Tuning a nanobody against a rhodanese-like protein

The starting design is a nanobody with no reliably placed pose on its target, a rhodanese-like protein from Rubinisphaera. All structures and binding outcomes here are computed predictions, not laboratory measurements.

Target sequence, possibly one domain of the protein: MQTINRQQARELIDNEPDLAVVEVLNQEEYADFHLPRAEHVPYGDQFDQQIEQKFSDKTRPMLVYCKNTECPASDKAASRLDELGYRSVFDYEAGKVDWKEAGLPVER

Starting nanobody: QVKLEESGGGLVQAGGSLRLSCAASGSTFRIYFIGWFRQAPGKEREFVADIIRIFDITYYADSVKGRFTIYRDNYKNTVYLQMNSLKPEDTAVYYCNAYKRDLNANYWGQGTQVTVSS

Predicted starting complex, target first:
């Protein structure tokens, strides 16, 4: 997996139509706001099963994120995706608060 | 379609080096990954290394990490495999492979023989 910044995350979302964008926080966080095109797969006991069911093509580029730099869930999720055989895993470390505070569009 | 032409194979003594080239031509726009597999006699084809279009991320098989380096020249549509510290167990036919994700299509070269003598 590769840790990426906001500019790289923007480039992926804007230029990679096949990109899977995954928020790994709980439902309440996802419903509050999320990145464009983001799907919700919470990190936890069911993550492996849910991610493989939802994203069976392991060549698909995957962007994962959580709330901010203090949230460990996205790094853990990205590491787990590598272990499951996903070939293009990107961890947006600064998370969705950084995205929103930069004035970038969010979805609800 | 995509045509892949390998070159740079040959005979080399153990500890030596070779550089393989894979020139891609045809419909090369948005090749998702391009890289190398190898097949020794009596063995299954195995992954060696590739480079992914997104940020030019590289991946290596554990057996070649630290000895092989993959890189590309986008102007020439050419991918290189620098093979250093070669061992007899690296002896194989090396195949270039390109994948276009939008077509779910794999393309293969004809292969180039690498023989490492002890």
């Amino acid at each position: 997996m590769q840790t990426i910044n906001r500019q790289q995350a923007r480039e992926l979302i804007d230029n990679e139509p096949d990109l899977a964008v995954v928020e790994v926080l709980n439902q309440e966080e996802y419903a509050d706001f999320h990145l464009p095109r983001a799907e919700h797969v919470p990190y936890g006991d069911q993550f492996d099963q849910q991610i493989e069911q939802k994203f069976s093509d392991k060549t698909r580029p995957m962007l994962v994120y959580c709330k901010n730099t203090e949230c460990p869930a996205s790094d853990k999720a990205a590491s787990r995706l590598d272990e499951l055989g996903y070939r293009s895993v990107f961890d947006y470390e600064a998370g969705k608060v950084d995205w929103k505070e930069a004035g970038l569009p969010v979805e609800r | 379609q995509v045509k892949l032409e390998e070159s740079g194979g040959g005979l080399v003594q153990a500890g030596g080096s070779l550089r393989l080239s894979c020139a891609a031509s045809g419909s090369t726009f948005r090749i998702y990954f391009i890289g190398w597999f190898r097949q020794a006699p009596g063995k299954e084809r195995e992954f060696v290394a590739d480079i992914i279009r997104i940020f030019d991320i590289t991946y290596y098989a554990d057996s070649v990490k630290g000895r092989f380096t993959i890189y590309r020249d986008n102007y020439k549509n050419t991918v290189y495999l620098q093979m250093n510290s070669l061992k007899p167990e690296d002896t194989a036919v090396y195949y270039c492979n390109a994948y276009k994700r939008d077509l779910n299509a794999n393309y293969w070269g004809q292969g180039t023989q690498v023989t490492v003598s002890s």

Residues are numbered sequentially along each chain, not by an antibody scheme. Each step mutates the template, meaning the best design so far, in its binding loops: CDR1, CDR2 and CDR3.

Q: What does step 1, p.Tyr32Phe/p.Asp50Ser/p.Arg53Gly, do?

A: It underperforms in silico. CDR1 loses a hydroxyl and CDR2 loses both an acidic and a basic side chain. Neither design has a dependable pose, so contacts cannot explain the result.

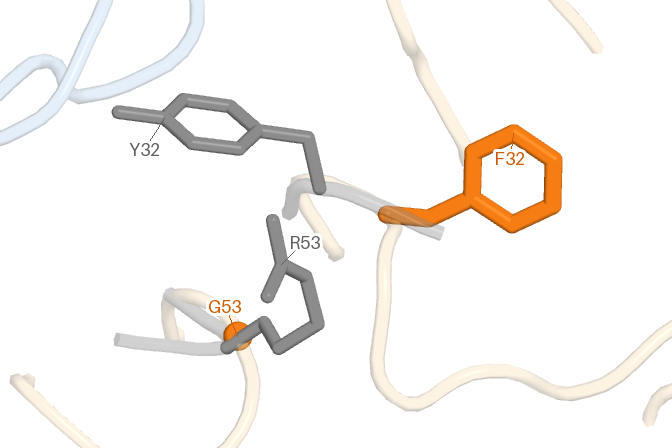
p.Tyr32Phe/p.Arg53Gly, old binder laid onto the new pose, with old side chains gray, new ones orange and target residues blue, though none is near enough to draw here. Here and below, any dashes link polar atoms that lie close in one sampled model; some don't hold up in repeat predictions, and the text doesn't count them.

Q: How does step 2, p.Arg30Tyr, fare?

A: The calculation disfavors it. An aromatic ring replaces a positive charge in CDR1, and the binder's placement stays uncertain.

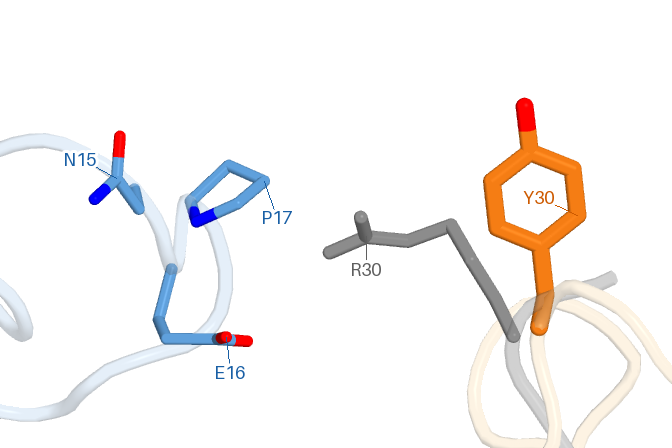
p.Arg30Tyr with target Asn15, Glu16 and Pro17.

Q: What comes of step 3, p.Phe33Leu/p.Phe55Tyr/p.Tyr99Trp?

A: Predicted affinity falls. Exchanging an aromatic residue in each loop yields no clear pose.

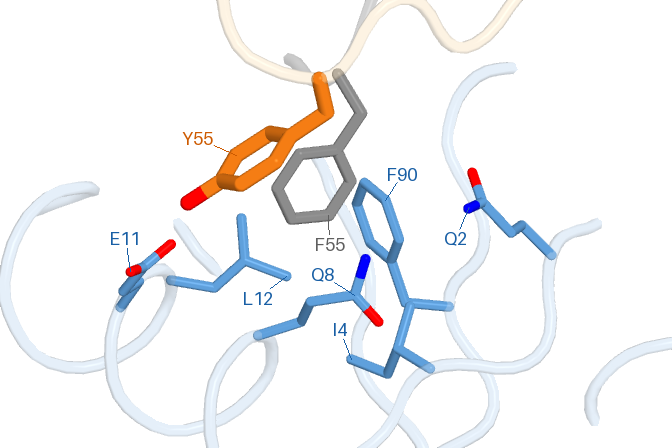
p.Phe55Tyr with target Ile4, Gln8, Glu11, Leu12 and Phe90.

Q: What about step 4, p.Tyr32Asp/p.Tyr99Trp/p.Arg101Ile?

A: This set is predicted to be harmful. CDR1 gains an acid and CDR3 becomes more hydrophobic, still with no interface to interpret.

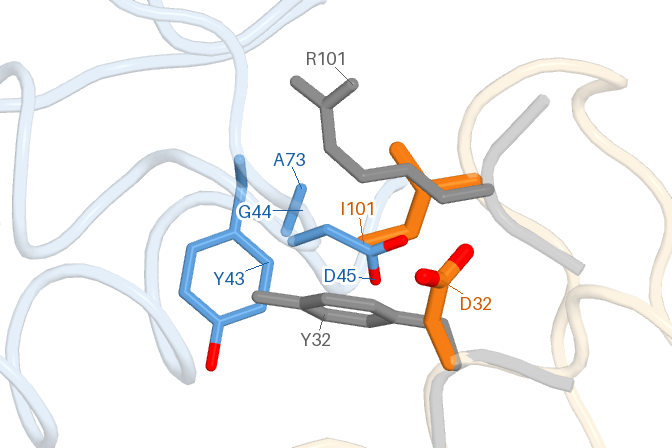
p.Tyr32Asp/p.Arg101Ile with target Tyr43, Gly44, Asp45 and Ala73, old binder laid onto the new pose.

Q: What does step 5, p.Arg53Lys/p.Tyr99Leu/p.Arg101Asp, do?

A: It is disfavored by the calculation. CDR2 keeps its charge, CDR3 loses a ring and has a charge reversed, and the pose remains unresolved.

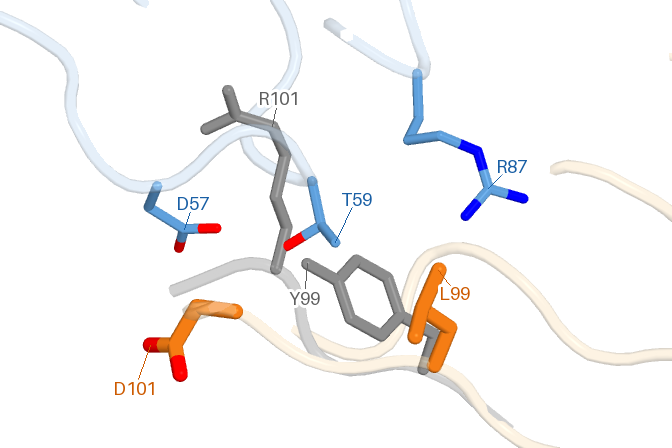
p.Tyr99Leu/p.Arg101Asp with target Asp57, Thr59 and Arg87, old binder laid onto the new pose.

Q: How does step 6, p.Arg101Thr, fare?

A: Predicted affinity falls. A small polar residue replaces the long CDR3 cation, with no trustworthy contacts to show why that matters.

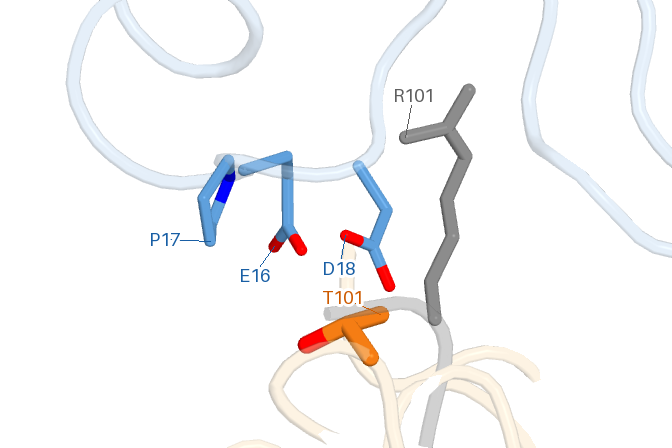
p.Arg101Thr with target Glu16, Pro17 and Asp18, old binder laid onto the new pose.

Q: What comes of step 7, p.Phe33Leu/p.Asp50Tyr/p.Arg101Phe?

A: It underperforms in silico. Removing a CDR1 ring while trading charges for rings in CDR2 and CDR3 does not settle the pose. The starting design is still the template.

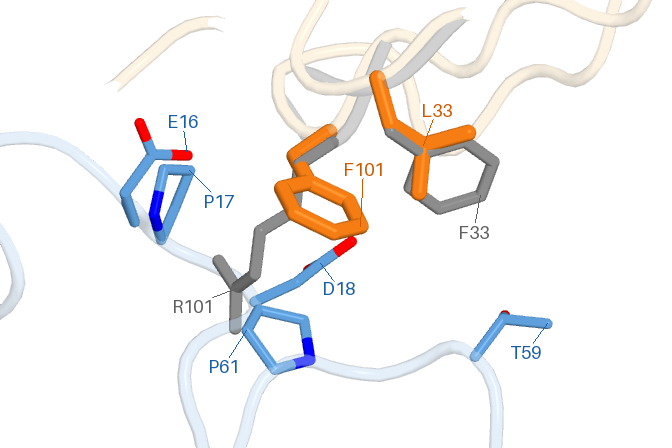
p.Phe33Leu/p.Arg101Phe with target Glu16, Asp18, Thr59 and Pro61, old binder laid onto the new pose.

Q: What about step 8, p.Ile54Leu/p.Ile57Ser/p.Asp102Glu?

A: Predicted affinity rises, and this becomes the template. A credible pose appears. In CDR2, Leu54 rests against target Leu12, Glu16, Pro61 and Phe90, while Ser57 hydrogen-bonds to target Gln2. Glu102 in CDR3 makes no lasting contact.

Leucine branches farther from the backbone than isoleucine and may fit this largely hydrophobic patch better, and serine supplies a hydroxyl that isoleucine lacks. The mutations arrive together, however, so none can claim the gain alone.

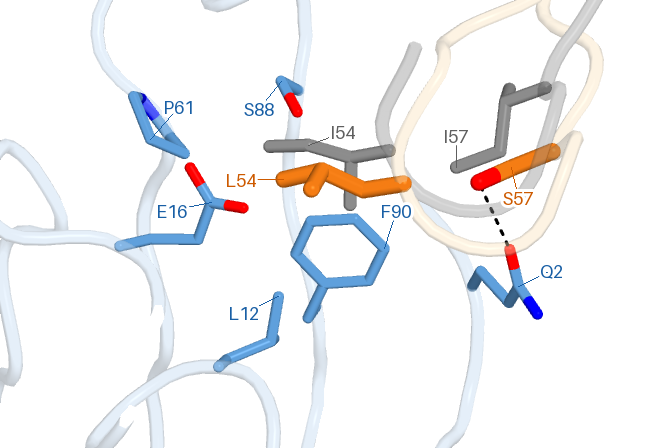
p.Ile54Leu/p.Ile57Ser with target Gln2, Leu12, Glu16, Pro61 and Phe90.

Q: What does step 9, p.Phe33Leu/p.Asp56Asn/p.Tyr99Phe, do?

A: It is predicted to destabilize the complex severely, and the pose becomes unreliable. In the template, Phe33 of CDR1 lies against target Thr59 and Arg87, and Tyr99 of CDR3 also meets that threonine. Asp56 of CDR2 has no consistent partner. Altered packing or an indirect effect of neutralizing the aspartate could be responsible.

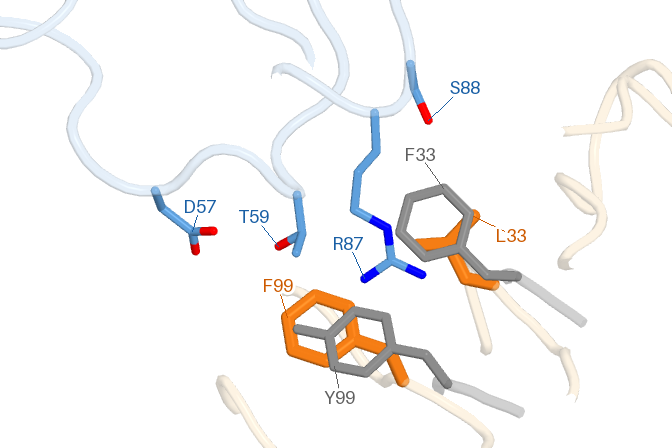
p.Phe33Leu/p.Tyr99Phe with target Asp57, Thr59, Arg87 and Ser88.

Q: How does step 10, p.Phe33Leu/p.Ile34Met/p.Asn104Gly, fare?

A: Predicted affinity falls sharply, and no clear pose survives. The binder again gives up the ring against target Thr59 and Arg87. Its Ile34 and Asn104 have no persistent target contacts, but flexible methionine and glycine might loosen CDR1 and CDR3.

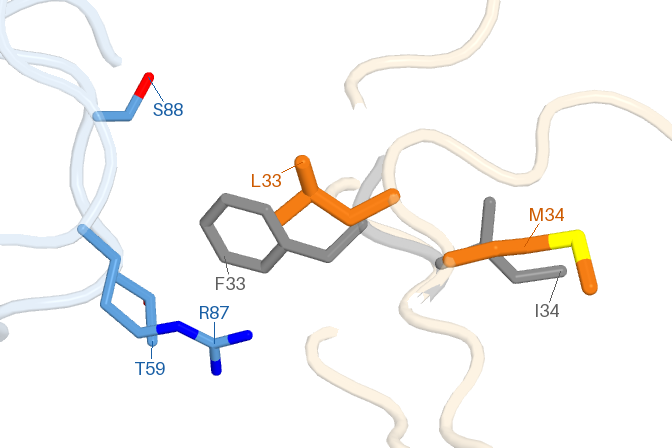
p.Phe33Leu/p.Ile34Met with target Thr59, Arg87 and Ser88, variant laid onto the template's pose.

Q: What comes of step 11, p.Phe33Leu/p.Ile52Ser/p.Tyr99Phe?

A: It outperforms the template in silico and replaces it. Binder Leu33 only grazes target Thr59, while Phe99 keeps the packing there without a hydroxyl. In CDR2, Ile52 brushes target Arg87 and Ser88, whereas Ser52 brushes just Ser88.

Neighbors adjust too. Framework Phe47 now meets target Arg87, binder Tyr59 meets target Gly85, and binder Ser57 trades its hydrogen bond to target Gln2 for packing against Phe90. Step 9 shares the mutations at 33 and 99, so their company evidently matters. Perhaps the smaller Ser52 lets the surfaces settle together, or keeping Asp56 is important.

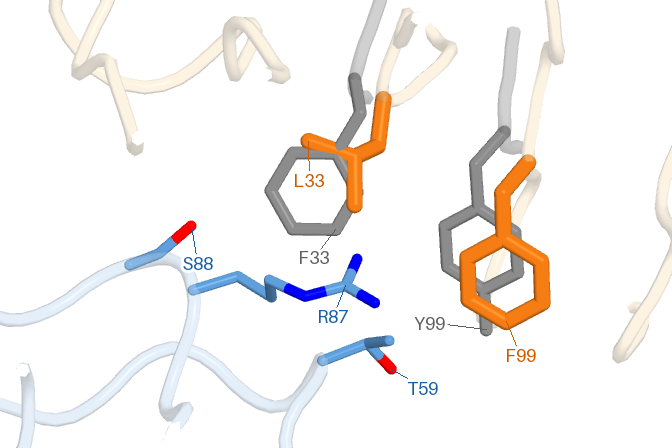
p.Phe33Leu/p.Tyr99Phe with target Thr59, Arg87 and Ser88.

Q: What about step 12, p.Phe55Trp/p.Ser57Gly/p.Tyr59Ala?

A: The calculation strongly disfavors it, and the pose turns uncertain. The template's Phe55 nestles among target Ile4, Gln8, Glu11, Leu12 and Phe90, where helix meets strands, and its Ser57 also touches Phe90. Binder Tyr59 hydrogen-bonds to the backbone of target Asp82 and lies along Gly85, Tyr86 and Arg87. Tryptophan may be too bulky, while glycine and alanine remove contact surface from CDR2.

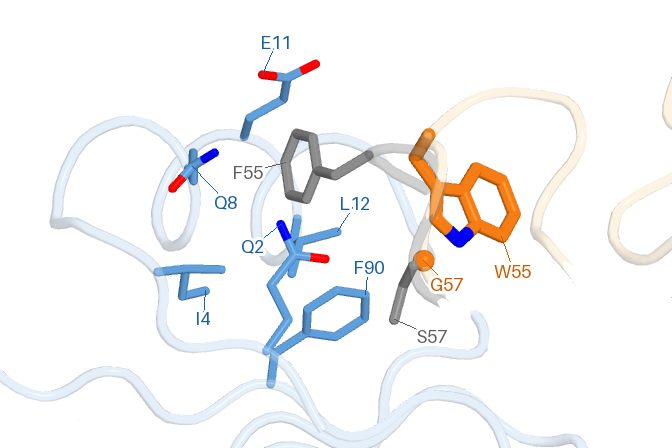
p.Phe55Trp/p.Ser57Gly with target Ile4, Gln8, Glu11, Leu12 and Phe90, variant laid onto the template's pose.

Q: What does step 13, p.Leu54Ile/p.Ser57Arg/p.Arg101Tyr, do?

A: It is predicted to be very harmful, leaving no dependable pose. The template's Arg101 in CDR3 forms salt bridges with target Asp18 and Asp57, which tyrosine cannot make. Reshaping binder residue 54 and enlarging residue 57, both beside target Phe90, may add to the cost.

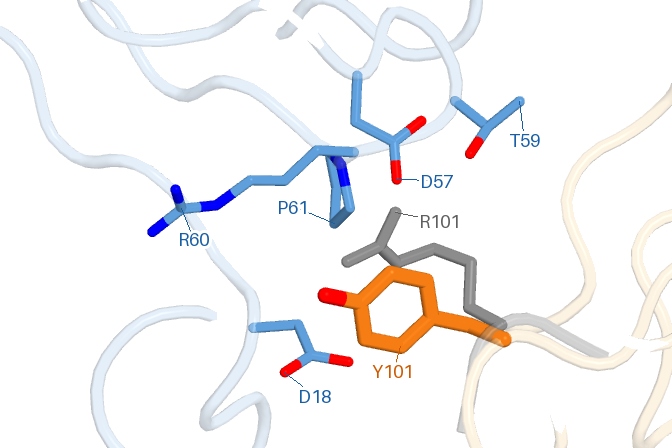
p.Arg101Tyr with target Asp18, Asp57, Thr59 and Arg60, variant laid onto the template's pose.

Q: How does step 14, p.Phe29Asp, fare?

A: It is predicted to be helpful and is carried forward. Neither side chain at this CDR1 position holds a contact with the target. Nearby, binder Tyr32 gains packing against target Thr59 and a hydrogen bond to its backbone, and binder Glu102 no longer sits near the like charge of target Asp18. The benefit appears indirect, perhaps through a shift in loop shape.

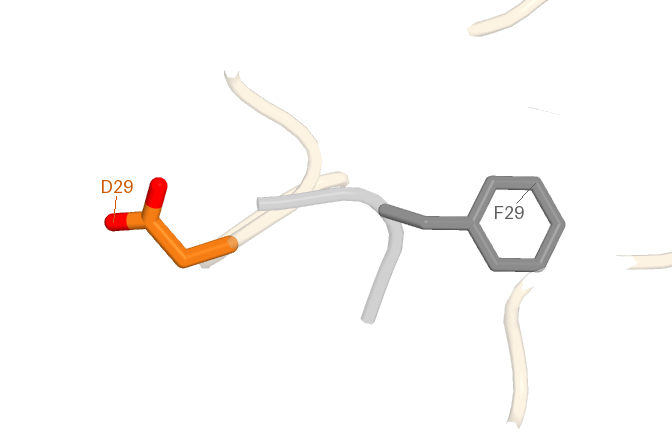
p.Phe29Asp, old binder laid onto the new pose, with no target residue near enough to draw.

Q: What comes of step 15, p.Arg101Tyr?

A: Predicted affinity falls steeply, and the binder loses its defined placement. This mutation from step 13 is therefore sufficient for a large loss. Arg101 pairs with target Asp18 and Asp57, hydrogen-bonds to Thr59 and leans on Arg60. The attraction to the acids presumably outweighs repulsion from that target arginine, and a neutral ring cannot supply it.

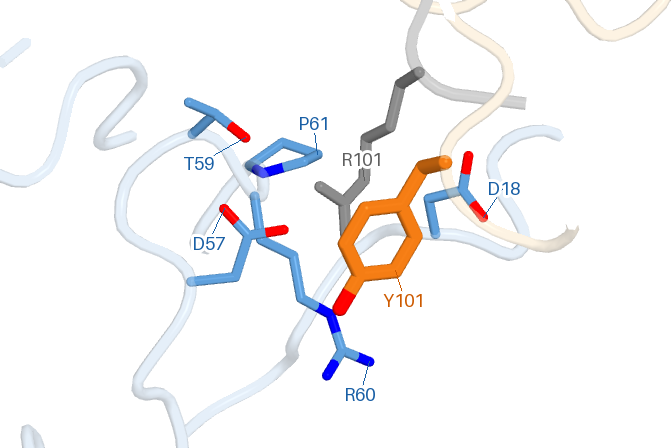
p.Arg101Tyr with target Asp18, Asp57, Thr59, Arg60 and Pro61.

Q: What about step 16, p.Leu33Phe/p.Ser52Leu/p.Leu54Ile?

A: It underperforms by a wide margin in silico, although a pose persists. Binder Phe33 only skims target Thr59 and Arg87, whereas the template's Leu33 by now packs against Thr59. Leu52 makes fuller contact with target Ser88, and Ile54 keeps leucine's partners.

Elsewhere, binder Tyr32 and Ser57 gain hydrogen bonds to target Ser88 and Gln2 but lose their packing on Thr59 and Phe90, respectively. Binder Tyr59 loses its bond to the target Asp82 backbone. Added bulk at 33 and 52 may push these neighbors out of place, though position 54 could also contribute.

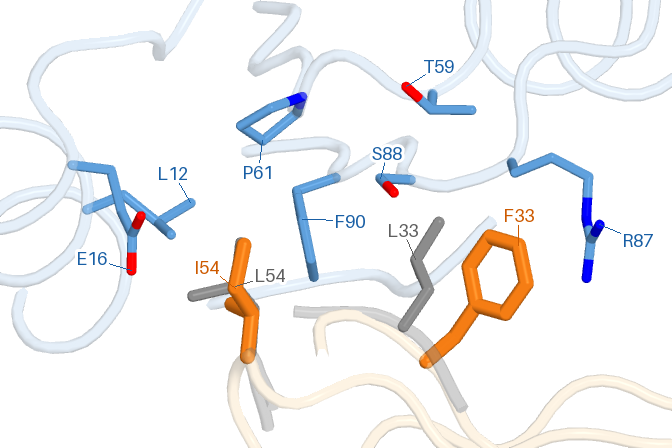
p.Leu33Phe/p.Leu54Ile with target Leu12, Glu16, Thr59, Pro61, Arg87 and Phe90.

The best design overall comes from step 14 and carries p.Phe29Asp/p.Phe33Leu/p.Ile52Ser/p.Ile54Leu/p.Ile57Ser/p.Tyr99Phe/p.Asp102Glu. It far outperforms the start in silico, with moderate confidence in its predicted interface.

Final nanobody: QVKLEESGGGLVQAGGSLRLSCAASGSTDRIYLIGWFRQAPGKEREFVADISRLFDSTYYADSVKGRFTIYRDNYKNTVYLQMNSLKPEDTAVYYCNAFKRELNANYWGQGTQVTVSS

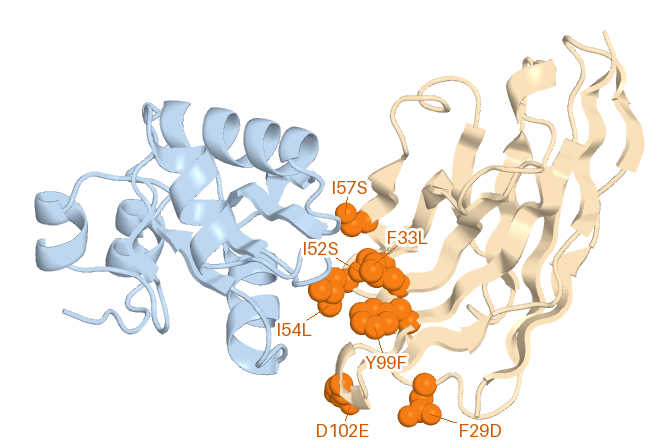
The final complex, target pale blue and binder pale orange, with side chains that differ from the start as orange spheres.

Against this target, the predictions favor a hydrophobic center in CDR2, with Leu54 and Phe55 covering the patch around target Leu12 and Phe90. Binder Tyr32, Leu33 and Phe99 gather around target Thr59, while binder Phe47 and Tyr59 lie against target Arg87. Complementary charges complete the interface: binder Asp50 with target Arg87, binder Arg53 with target Glu16, and binder Arg101 with target Asp18 and Asp57. Of these, the case for Arg101 is the most direct, since it rests on a single mutation.

The predictions also favor aspartate over phenylalanine at binder position 29 and, in combination with other mutations, small serines at 52 and 57. They argue against removing the positive charge at 101 and, less specifically, against combinations that enlarge 52, 55 or 57, restore isoleucine at 54, or strip the ring from binder Tyr59.